The binder covers a patch of formylmethanofuran dehydrogenase from Candidatus Methanollivieraceae, where a charged helix runs into an acidic loop beside several exposed hydrophobic side chains. All structures and outcomes here are computed predictions, not measurements.

Target sequence: MTFDLTIVTYEDRDIFREEDIFSESYIERAAVIELDEEEMKRYGVSEGENILLHNDDGEVVVKVKRSEEEGGGIGYMPRSPWSSILLSEETKGGILGYKHIKVNAKKTNAPVTDLKVLFK

Starting antibody Fv: VH: QVQLQQPGAELVKPGASVKMSCKASGYVSNVALVTWVKQRPGQGLEWIGDIFTFFLGTNYNEKFKSKATLTVDTSSSTAYMQLRSLTSEDSAVYYCARWDYDIEKKELGGVYWGQGTSVTVSS VL: DIVLTQSPVSLAVSLGQRATISCRASESVYYYDVDRMYWYQQKPGQAPKLLIYRASTLASGIPARFSGSGSRTDFTLTIHPVEADDVATYYCQQSRGDPSTFGGGTKLEIK

Structure prediction before any mutation:
């Protein structure tokens, strides 16, 4: 049911070029977690399904997307409001901890977390 | 109501760096995109890069990636751009623009421009 | 880079008449269901002002006599009726390609 992931974030320049962060196209590209096929099989999740990610800093529901990258226990997320809610607010040195975020994950029927919830 | 305040002028030496501010006054949301644009005298506009204020994501024009660094201090609603290794080619007016999102309406709330910082690189 | 070619370079239009400014992109600026094309007005000594975003959406506070049209590679800014306050340089911008780029500008004058 619940499994551990390390989230590695990346910059997707096409996502950052959206001036309308509320658009369906922005959300479809940004509110995702990319898992390789072996990880999806191991955890019983499929592309297009939603998973809840949580840690001590926050929680968020995103949609699973198939990754071309291989990596046990690793999920890839673009830098976005959805990935940023999982970061500690006390980041130091001007370098944010976007690269390696520890989370617990589980499949859910809940919808992708609304942007309004993330900004509250 | 919202105004973006930029320093009016900076006179700098070749090889030096300059850090300029873009401070929002009045009510702004915490969710904005700040865009930086260069305009040399009598010429058109050139996009430098963007920074999101909430998650600090950046996107740079590759031409400027080694030249410019974009940062934001969310507690003061101030965006910064640092230009390094200045040459005469960097003499220009630099504008910031804030694309402010209305979270409740889920739409673009407004776009606000600073009046520009004139940078003169003089030997 | 996507090159934006504006035409004409300048035009003079009588008060109350229609001004038409063209912007042609070297590649389509359509991406995820929208044309990523923007129009700006800039008066001497002032910052640019957004008129139109996503090709045809009028920005907040902009009078309805400004409109944008076109798709993919061919875009038009229309001002009708032209007023004295419209004397300015107009720029198009695309945000589909990397980097984002601007057109060379079109000066509008009153005849």
């Amino acid at each position: 049911m619940t499994f551990d992931l390390t989230i590695v974030t990346y910059e997707d320049r096409d996502i950052f070029r959206e001036e309308d962060i509320f658009s369906e196209s922005y959300i479809e590209r940004a509110a995702v977690i990319e898992l390789d096929e072996e990880e999806m099989k191991r955890y019983g999740v499929s592309e297009g399904e939603n998973i809840l990610l949580h840690n001590d800093d926050g929680e968020v529901v995103v949609k699973v997307k198939r990754s071309e990258e291989e990596g046990g226990g690793i999920g890839y997320m673009p830098r976005s409001p959805w990935s940023s809610i999982l970061l500690s607010e006390e980041t130091k040195g001007g370098i944010l901890g976007y690269k390696h975020i520890k989370v617990n994950a589980k499949k859910t029927n809940a919808p992708v977390t609304d942007l309004k919830v993330l900004f509250k | 109501q919202v105004q973006l305040q930029q320093p009016g002028a900076e006179l700098v030496k070749p090889g030096a760096s300059v850090k300029m501010s873009c401070k929002a006054s009045g009510y702004v949301s915490n969710v904005a995109l700040v865009t930086w644009v260069k305009q040399r005298p009598g010429q058109g506009l050139e996009w430098i890069g963007d920074i999101f204020t909430f998650f600090l994501g950046t996107n740079y024009n590759e031409k400027f990636k080694s030249k410019a660094t974009l940062t934001v201090d969310t507690s003061s609603s101030t965006a910064y751009m640092q230009l390094r290794s200045l040459t005469s080619e960097d003499s220009a007016v630099y504008y910031c623009a804030r694309w402010d999102y209305d979270i409740e309406k889920k739409e673009l709330g407004g776009v606000y421009w600073g009046q520009g910082t004139s940078v003169t690189v003089s030997s | 880079d996507i090159v934006l070619t504006q035409s004409p370079v300048s035009l003079a239009v009588s008060l109350g008449q229609r001004a038409t400014i063209s912007c042609r992109a070297s590649e389509s600026v359509y991406y995820y269901d929208v044309d990523r094309m923007y129009w700006y007005q800039q008066k001497p000594g002032q910052a640019p002002k957004l008129l139109i975003y996503r090709a045809s959406t009028l920005a907040s506070g902009i009078p309805a006599r400004f409109s944008g049209s076109g798709s993919r590679t061919d875009f038009t800014l229309t001002i009708h009726p032209v007023e004295a306050d419209d004397v300015a340089t107009y720029y198009c911008q695309q945000s589909r390609g990397d980097p984002s780029t601007f057109g060379g500008g079109t000066k509008l004058e009153i005849k």

Numbering is sequential along each chain. H: and L: mark the binder's heavy and light chains, and unprefixed residues belong to the target. The helix presents Arg13, Asp14, Phe16 and Arg17, and the loop runs from Glu18 to Phe22. Each design is built on and compared with the reference, the best so far, initially the starting Fv.

We begin with H:F54I + L:S95T. H:Phe54 in CDR-H2 packs against Pro81 and Phe119, while L:Ser95 in CDR-L3 makes a backbone hydrogen bond to Arg17. The predicted grip on the target loosens. The binder docks differently, with the isoleucine against Ser84 and the threonine against Lys120. Either substitution could be behind the move.

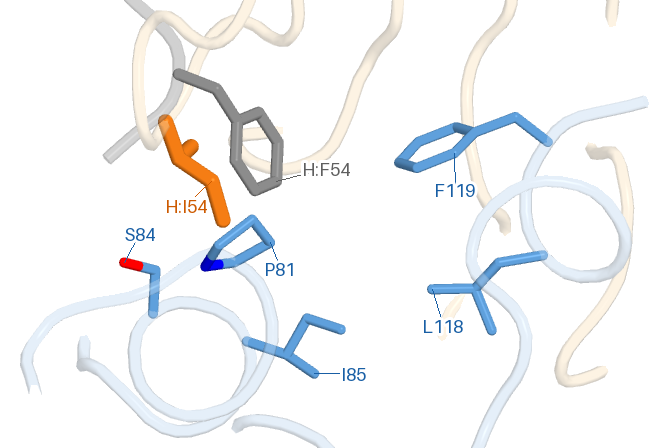
H:F54I near Pro81, Ser84 and Phe119, with the old side chain gray, the new one orange and target residues blue. These views use one predicted model apiece and draw its polar contacts as dashes; some don't hold up in repeat predictions, and the text doesn't count them.

In H:F55V + L:Y38F, the CDR-H2 residue H:Phe55 starts out against Phe16, Arg79, Ser80 and Pro81, its backbone bonded to Tyr98. L:Tyr38 in CDR-L1 hydrogen-bonds to Glu19. The computed verdict is strongly detrimental. No reliable pose emerges, so we cannot read new contacts. Removing a broad ring and a hydrogen-bonding hydroxyl together may be too costly.

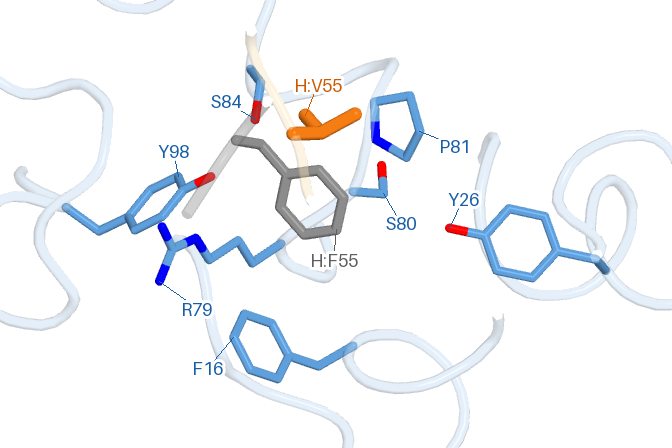
H:F55V with Phe16, Arg79, Ser80, Pro81 and Tyr98.

H:F54T + H:F55L replaces both neighboring rings, which together cover Phe16, Arg79 to Pro81, and Phe119. This design is expected to bind less tightly than the reference. The threonine keeps only Phe119, while the leucine meets Lys92 and bonds to Arg79 through its backbone. Neither holds Pro81, suggesting that these smaller side chains cover the patch less well.

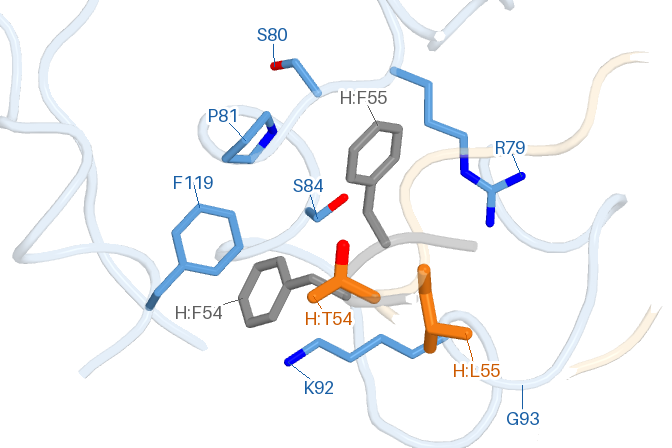
H:F54T + H:F55L with Arg79, Pro81, Lys92 and Phe119.

H:F55S + L:Y32E changes the ring between Phe16 and Pro81, along with a CDR-L1 tyrosine lying against Ser25 and Arg29. The modelled grip weakens. The glutamate hydrogen-bonds to Ser25 and forms a salt bridge with Arg29, but the serine retains only Ser80. The new polar contacts apparently fail to repay the lost aromatic packing.

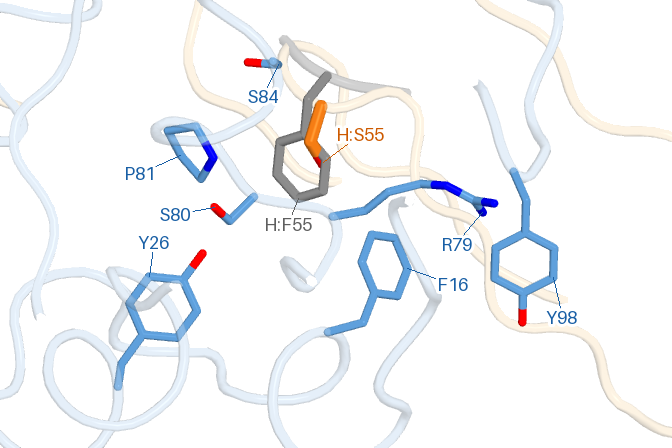
H:F55S with Phe16, Arg79, Ser80 and Pro81.

Next is H:T58I + H:K106E. H:Thr58 in CDR-H2 grazes Glu11 and Phe16, while H:Lys106 in CDR-H3 rests on Phe22 and Lys116 and pairs with Asp114. The change is predicted to be inconsequential. The isoleucine stays peripheral. The glutamate keeps the packing and sits near the like-charged Asp114, but pairs with Lys116 as H:Glu104 loses that bridge. Having both charges nearby may let the target accommodate either sign.

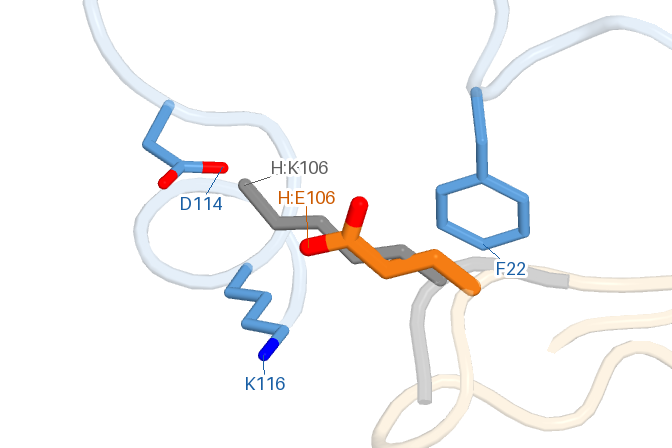
H:K106E with Phe22, Asp114 and Lys116.

H:F54I + L:D98R alters the ring on Pro81 and Phe119, plus a CDR-L3 aspartate that bridges Arg13 and Arg17. The design is expected to bind about as well as the reference. The isoleucine keeps Phe119, but the arginine loses both bridges and sits near the like-charged Arg17. The contacts do not explain this tolerance. It does hint that L:S95T contributed to the first design's setback.

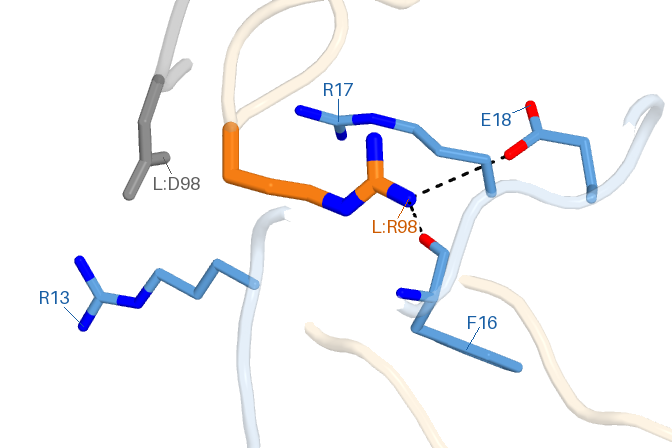
L:D98R with Arg13 and Arg17.

In H:L56F + L:G97R, the original CDR-H2 leucine only brushes Tyr98, and the CDR-L3 glycine makes a backbone hydrogen bond to Arg17. The predicted grip loosens sharply. The model finds no trustworthy arrangement. A bulky cation beside Arg17 could crowd and repel it, though the added phenylalanine may also be responsible.

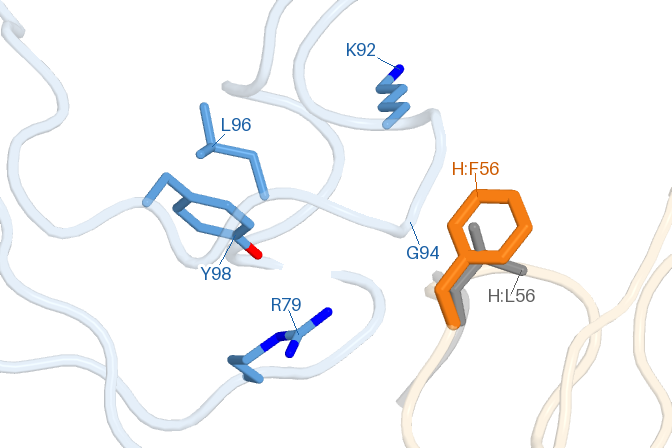
H:L56F with Arg79, Lys92 and Tyr98.

H:F52W + H:F55V changes two CDR-H2 rings, one against Phe16 and Ile21, the other spanning Phe16 to Pro81. The computed verdict is beneficial, and this becomes the reference. Tryptophan keeps both packing partners and hydrogen-bonds to the Phe16 backbone, which its indole NH can do and a phenyl ring cannot. The valine meets Lys92 and bonds to Ser84 through its backbone. Tryptophan is the likelier source of the gain, and valine's tolerance here casts suspicion on L:Y38F in the earlier pairing.

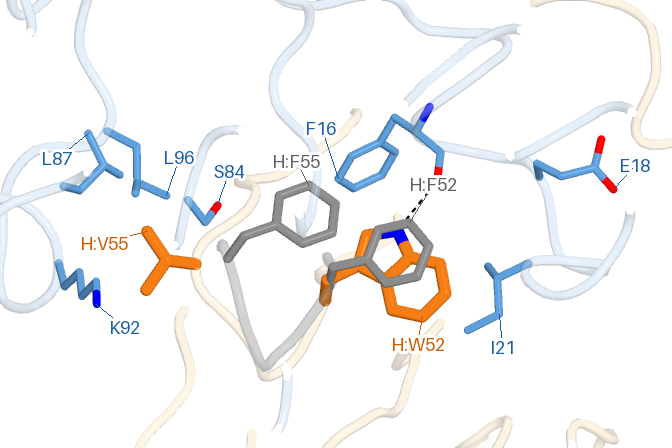
H:F52W + H:F55V with Phe16, Ile21, Ser84 and Lys92.

Now consider H:Y101E + L:S95M. H:Tyr101 in CDR-H3 lies against Glu19, Ile21 and Phe22 and hydrogen-bonds to the Glu19 backbone, while L:Ser95 holds Arg17. This design is expected to bind far less tightly than the reference. The pose shifts, leaving the glutamate just grazing Phe119 and the methionine against Lys120. A carboxylate probably suits the acidic, partly hydrophobic loop poorly, but both designs that replace L:Ser95 have also moved.

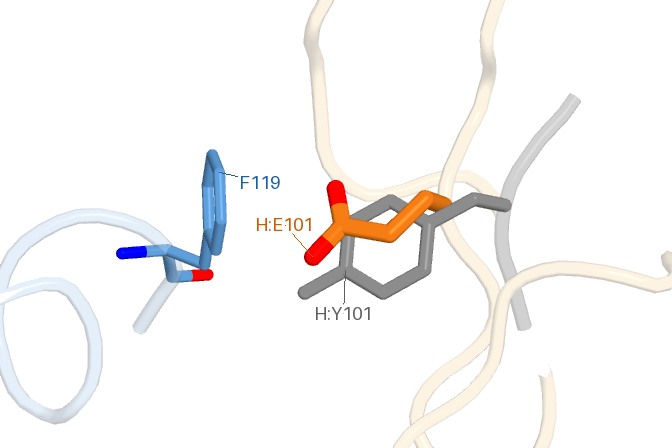
H:Y101E with Phe119, the old binder laid onto the new pose.

H:V31W + H:K106Q alters a CDR-H1 valine touching Phe119 and the lysine that contacts Phe22 and Asp114. The modelled grip slackens. Tryptophan adds Pro81 and Leu115, but glutamine keeps only Phe22, and the bridge from H:Glu104 to Lys116 disappears. Losing both salt bridges at this edge may outweigh the extra packing.

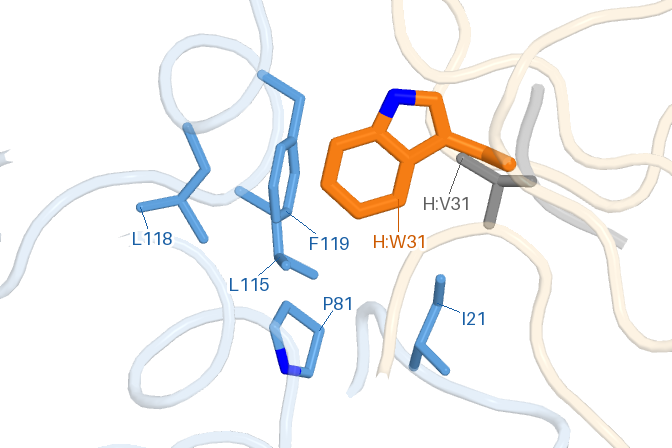
H:V31W with Pro81, Leu115 and Phe119.

H:Y101L + L:R96N replaces the tyrosine on the acidic loop and a CDR-L3 arginine that pairs with Asp14 and bonds to Arg17 through its backbone. The predicted effect is detrimental. Leucine still reaches Ile21 and Phe22 but lacks the bond to Glu19, and asparagine finds no lasting partner. The pose shifts and H:Trp52 loses its hydrogen bond, suggesting that the removed polar contacts help position the binder.

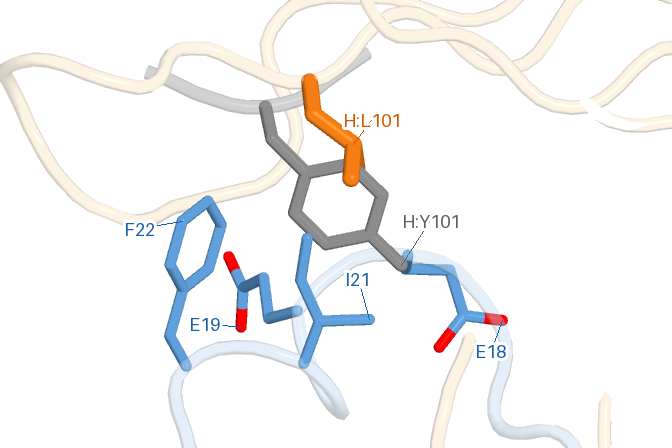
H:Y101L with Glu18, Glu19, Ile21 and Phe22.

In H:L33K + L:Y31Q, the CDR-H1 leucine starts against Phe16, and the CDR-L1 tyrosine packs and hydrogen-bonds with Asp14. The design is expected to bind more tightly and becomes the reference. Lysine forms a salt bridge with Glu19, as L:Arg54 loses its own to that residue. Glutamine keeps the Asp14 bond, and L:Tyr32 gains one too. Better pairing with these two acids is a plausible cause, though neither substitution is tested alone.

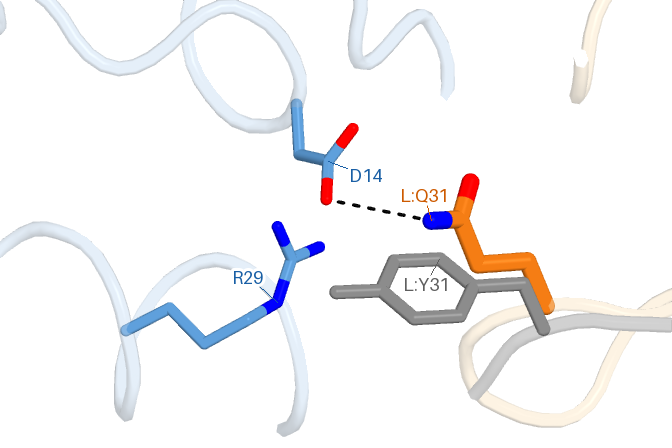
L:Y31Q with Asp14 and Arg29.

H:I103D + L:R36H changes a CDR-H3 isoleucine nestled against Phe22, Lys116 and Phe119, and a CDR-L1 arginine paired with Glu18. The predicted grip is much looser. Aspartate bridges to Lys116 but loses the packing, while the shorter, mostly neutral histidine scarcely reaches Glu18. One new ion pair seems a poor exchange for a hydrophobic contact and an existing bridge.

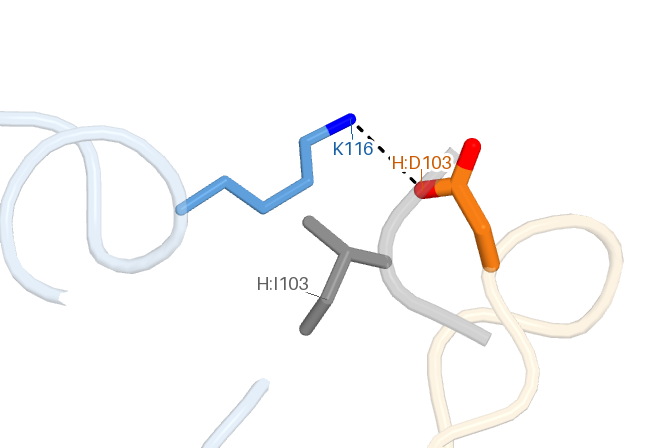
H:I103D with Lys116, the old binder laid onto the new pose.

With L:Y32M + L:D98E, we replace the tyrosine that lies on Asp14 and Arg29 and hydrogen-bonds to Asp14, plus the aspartate now paired with Arg13. The computed verdict is unfavorable. Methionine preserves the packing without the hydrogen bond, and glutamate moves its bridge to Arg17. Since even arginine was tolerated at L:98 earlier, the loss of tyrosine is the likelier cause.

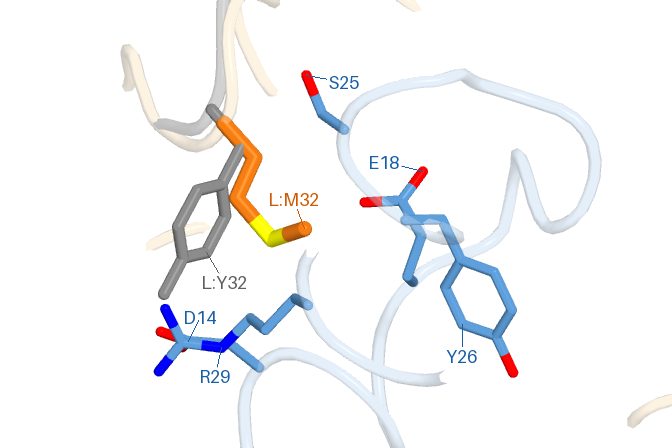
L:Y32M with Asp14 and Arg29.

In H:L56E + L:P99Y, the leucine now touches Lys92 and bonds to Arg79 through its backbone, while the CDR-L3 proline has no consistent partner. This design is expected to match the reference in binding. Glutamate only skims Arg79 and a few other residues, and tyrosine brushes Arg17. Neither side chain appears to bear much load.

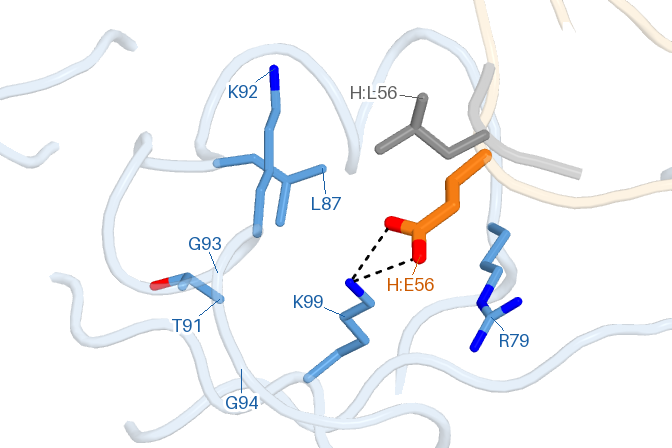
H:L56E with Arg79, Leu87 and Lys92.

H:V55F + H:T58Y changes the valine, now against Phe16, Ser80 and Pro81, and the threonine that grazes Phe16. The predicted grip tightens, making this the reference. The restored phenylalanine adds Arg79, and tyrosine hydrogen-bonds to Glu11, although L:Gln31 loses its bond to Asp14. Broader packing and a longer polar reach could both contribute.

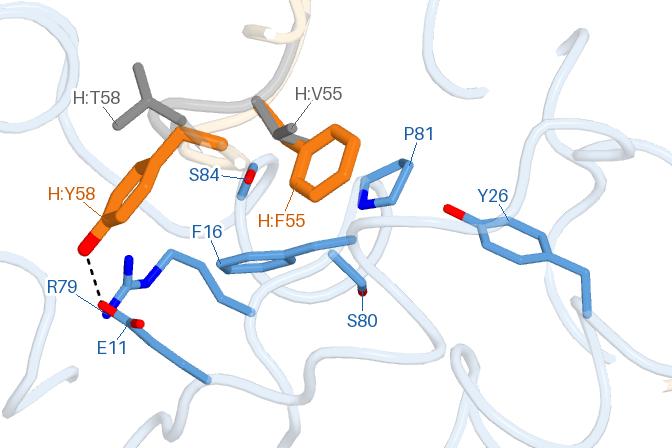
H:V55F + H:T58Y with Glu11, Phe16, Arg79, Ser80 and Pro81.

That design is the best overall, predicted to bind far better than the start, with a confidently modelled interface. It carries H:L33K + H:F52W + H:T58Y + L:Y31Q, with H:55 back to phenylalanine.

Final sequence: VH: QVQLQQPGAELVKPGASVKMSCKASGYVSNVAKVTWVKQRPGQGLEWIGDIWTFFLGYNYNEKFKSKATLTVDTSSSTAYMQLRSLTSEDSAVYYCARWDYDIEKKELGGVYWGQGTSVTVSS VL: DIVLTQSPVSLAVSLGQRATISCRASESVYQYDVDRMYWYQQKPGQAPKLLIYRASTLASGIPARFSGSGSRTDFTLTIHPVEADDVATYYCQQSRGDPSTFGGGTKLEIK

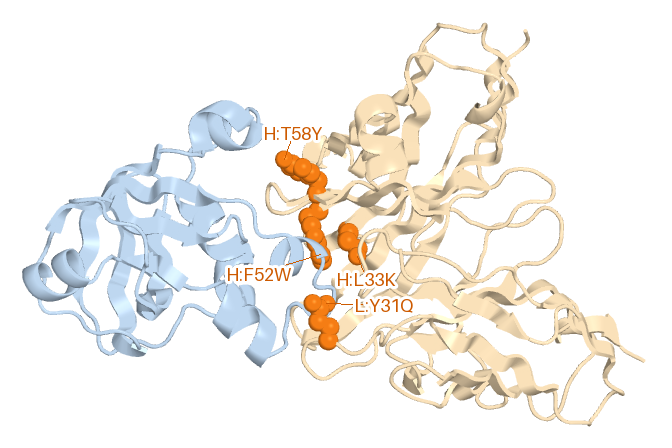
The final complex, with the target pale blue, the binder pale orange and side chains differing from the start as orange spheres.

What does this target want? Because substitutions came in pairs, individual assignments remain inferences. The predictions favor aromatics that also hydrogen-bond: H:Trp52 at Phe16, H:Tyr101 along the acidic loop, H:Tyr58 at Glu11, L:Tyr32 at Asp14 and L:Tyr38 at Glu19. They favor hydrophobic cover from H:Phe55 over Phe16 and Pro81, although valine can serve alongside H:Trp52, and from H:Ile103 against Phe119. The loop's acids are best met by cations, with H:Lys33 at Glu19 and L:Arg36 at Glu18, while L:98 and H:106 can tolerate charge reversal.

The predictions argue against acids at H:101 or H:103, against trading ring packing for polar contacts alone, and against enlarging L:Ser95 or L:Gly97, whose backbones hold Arg17.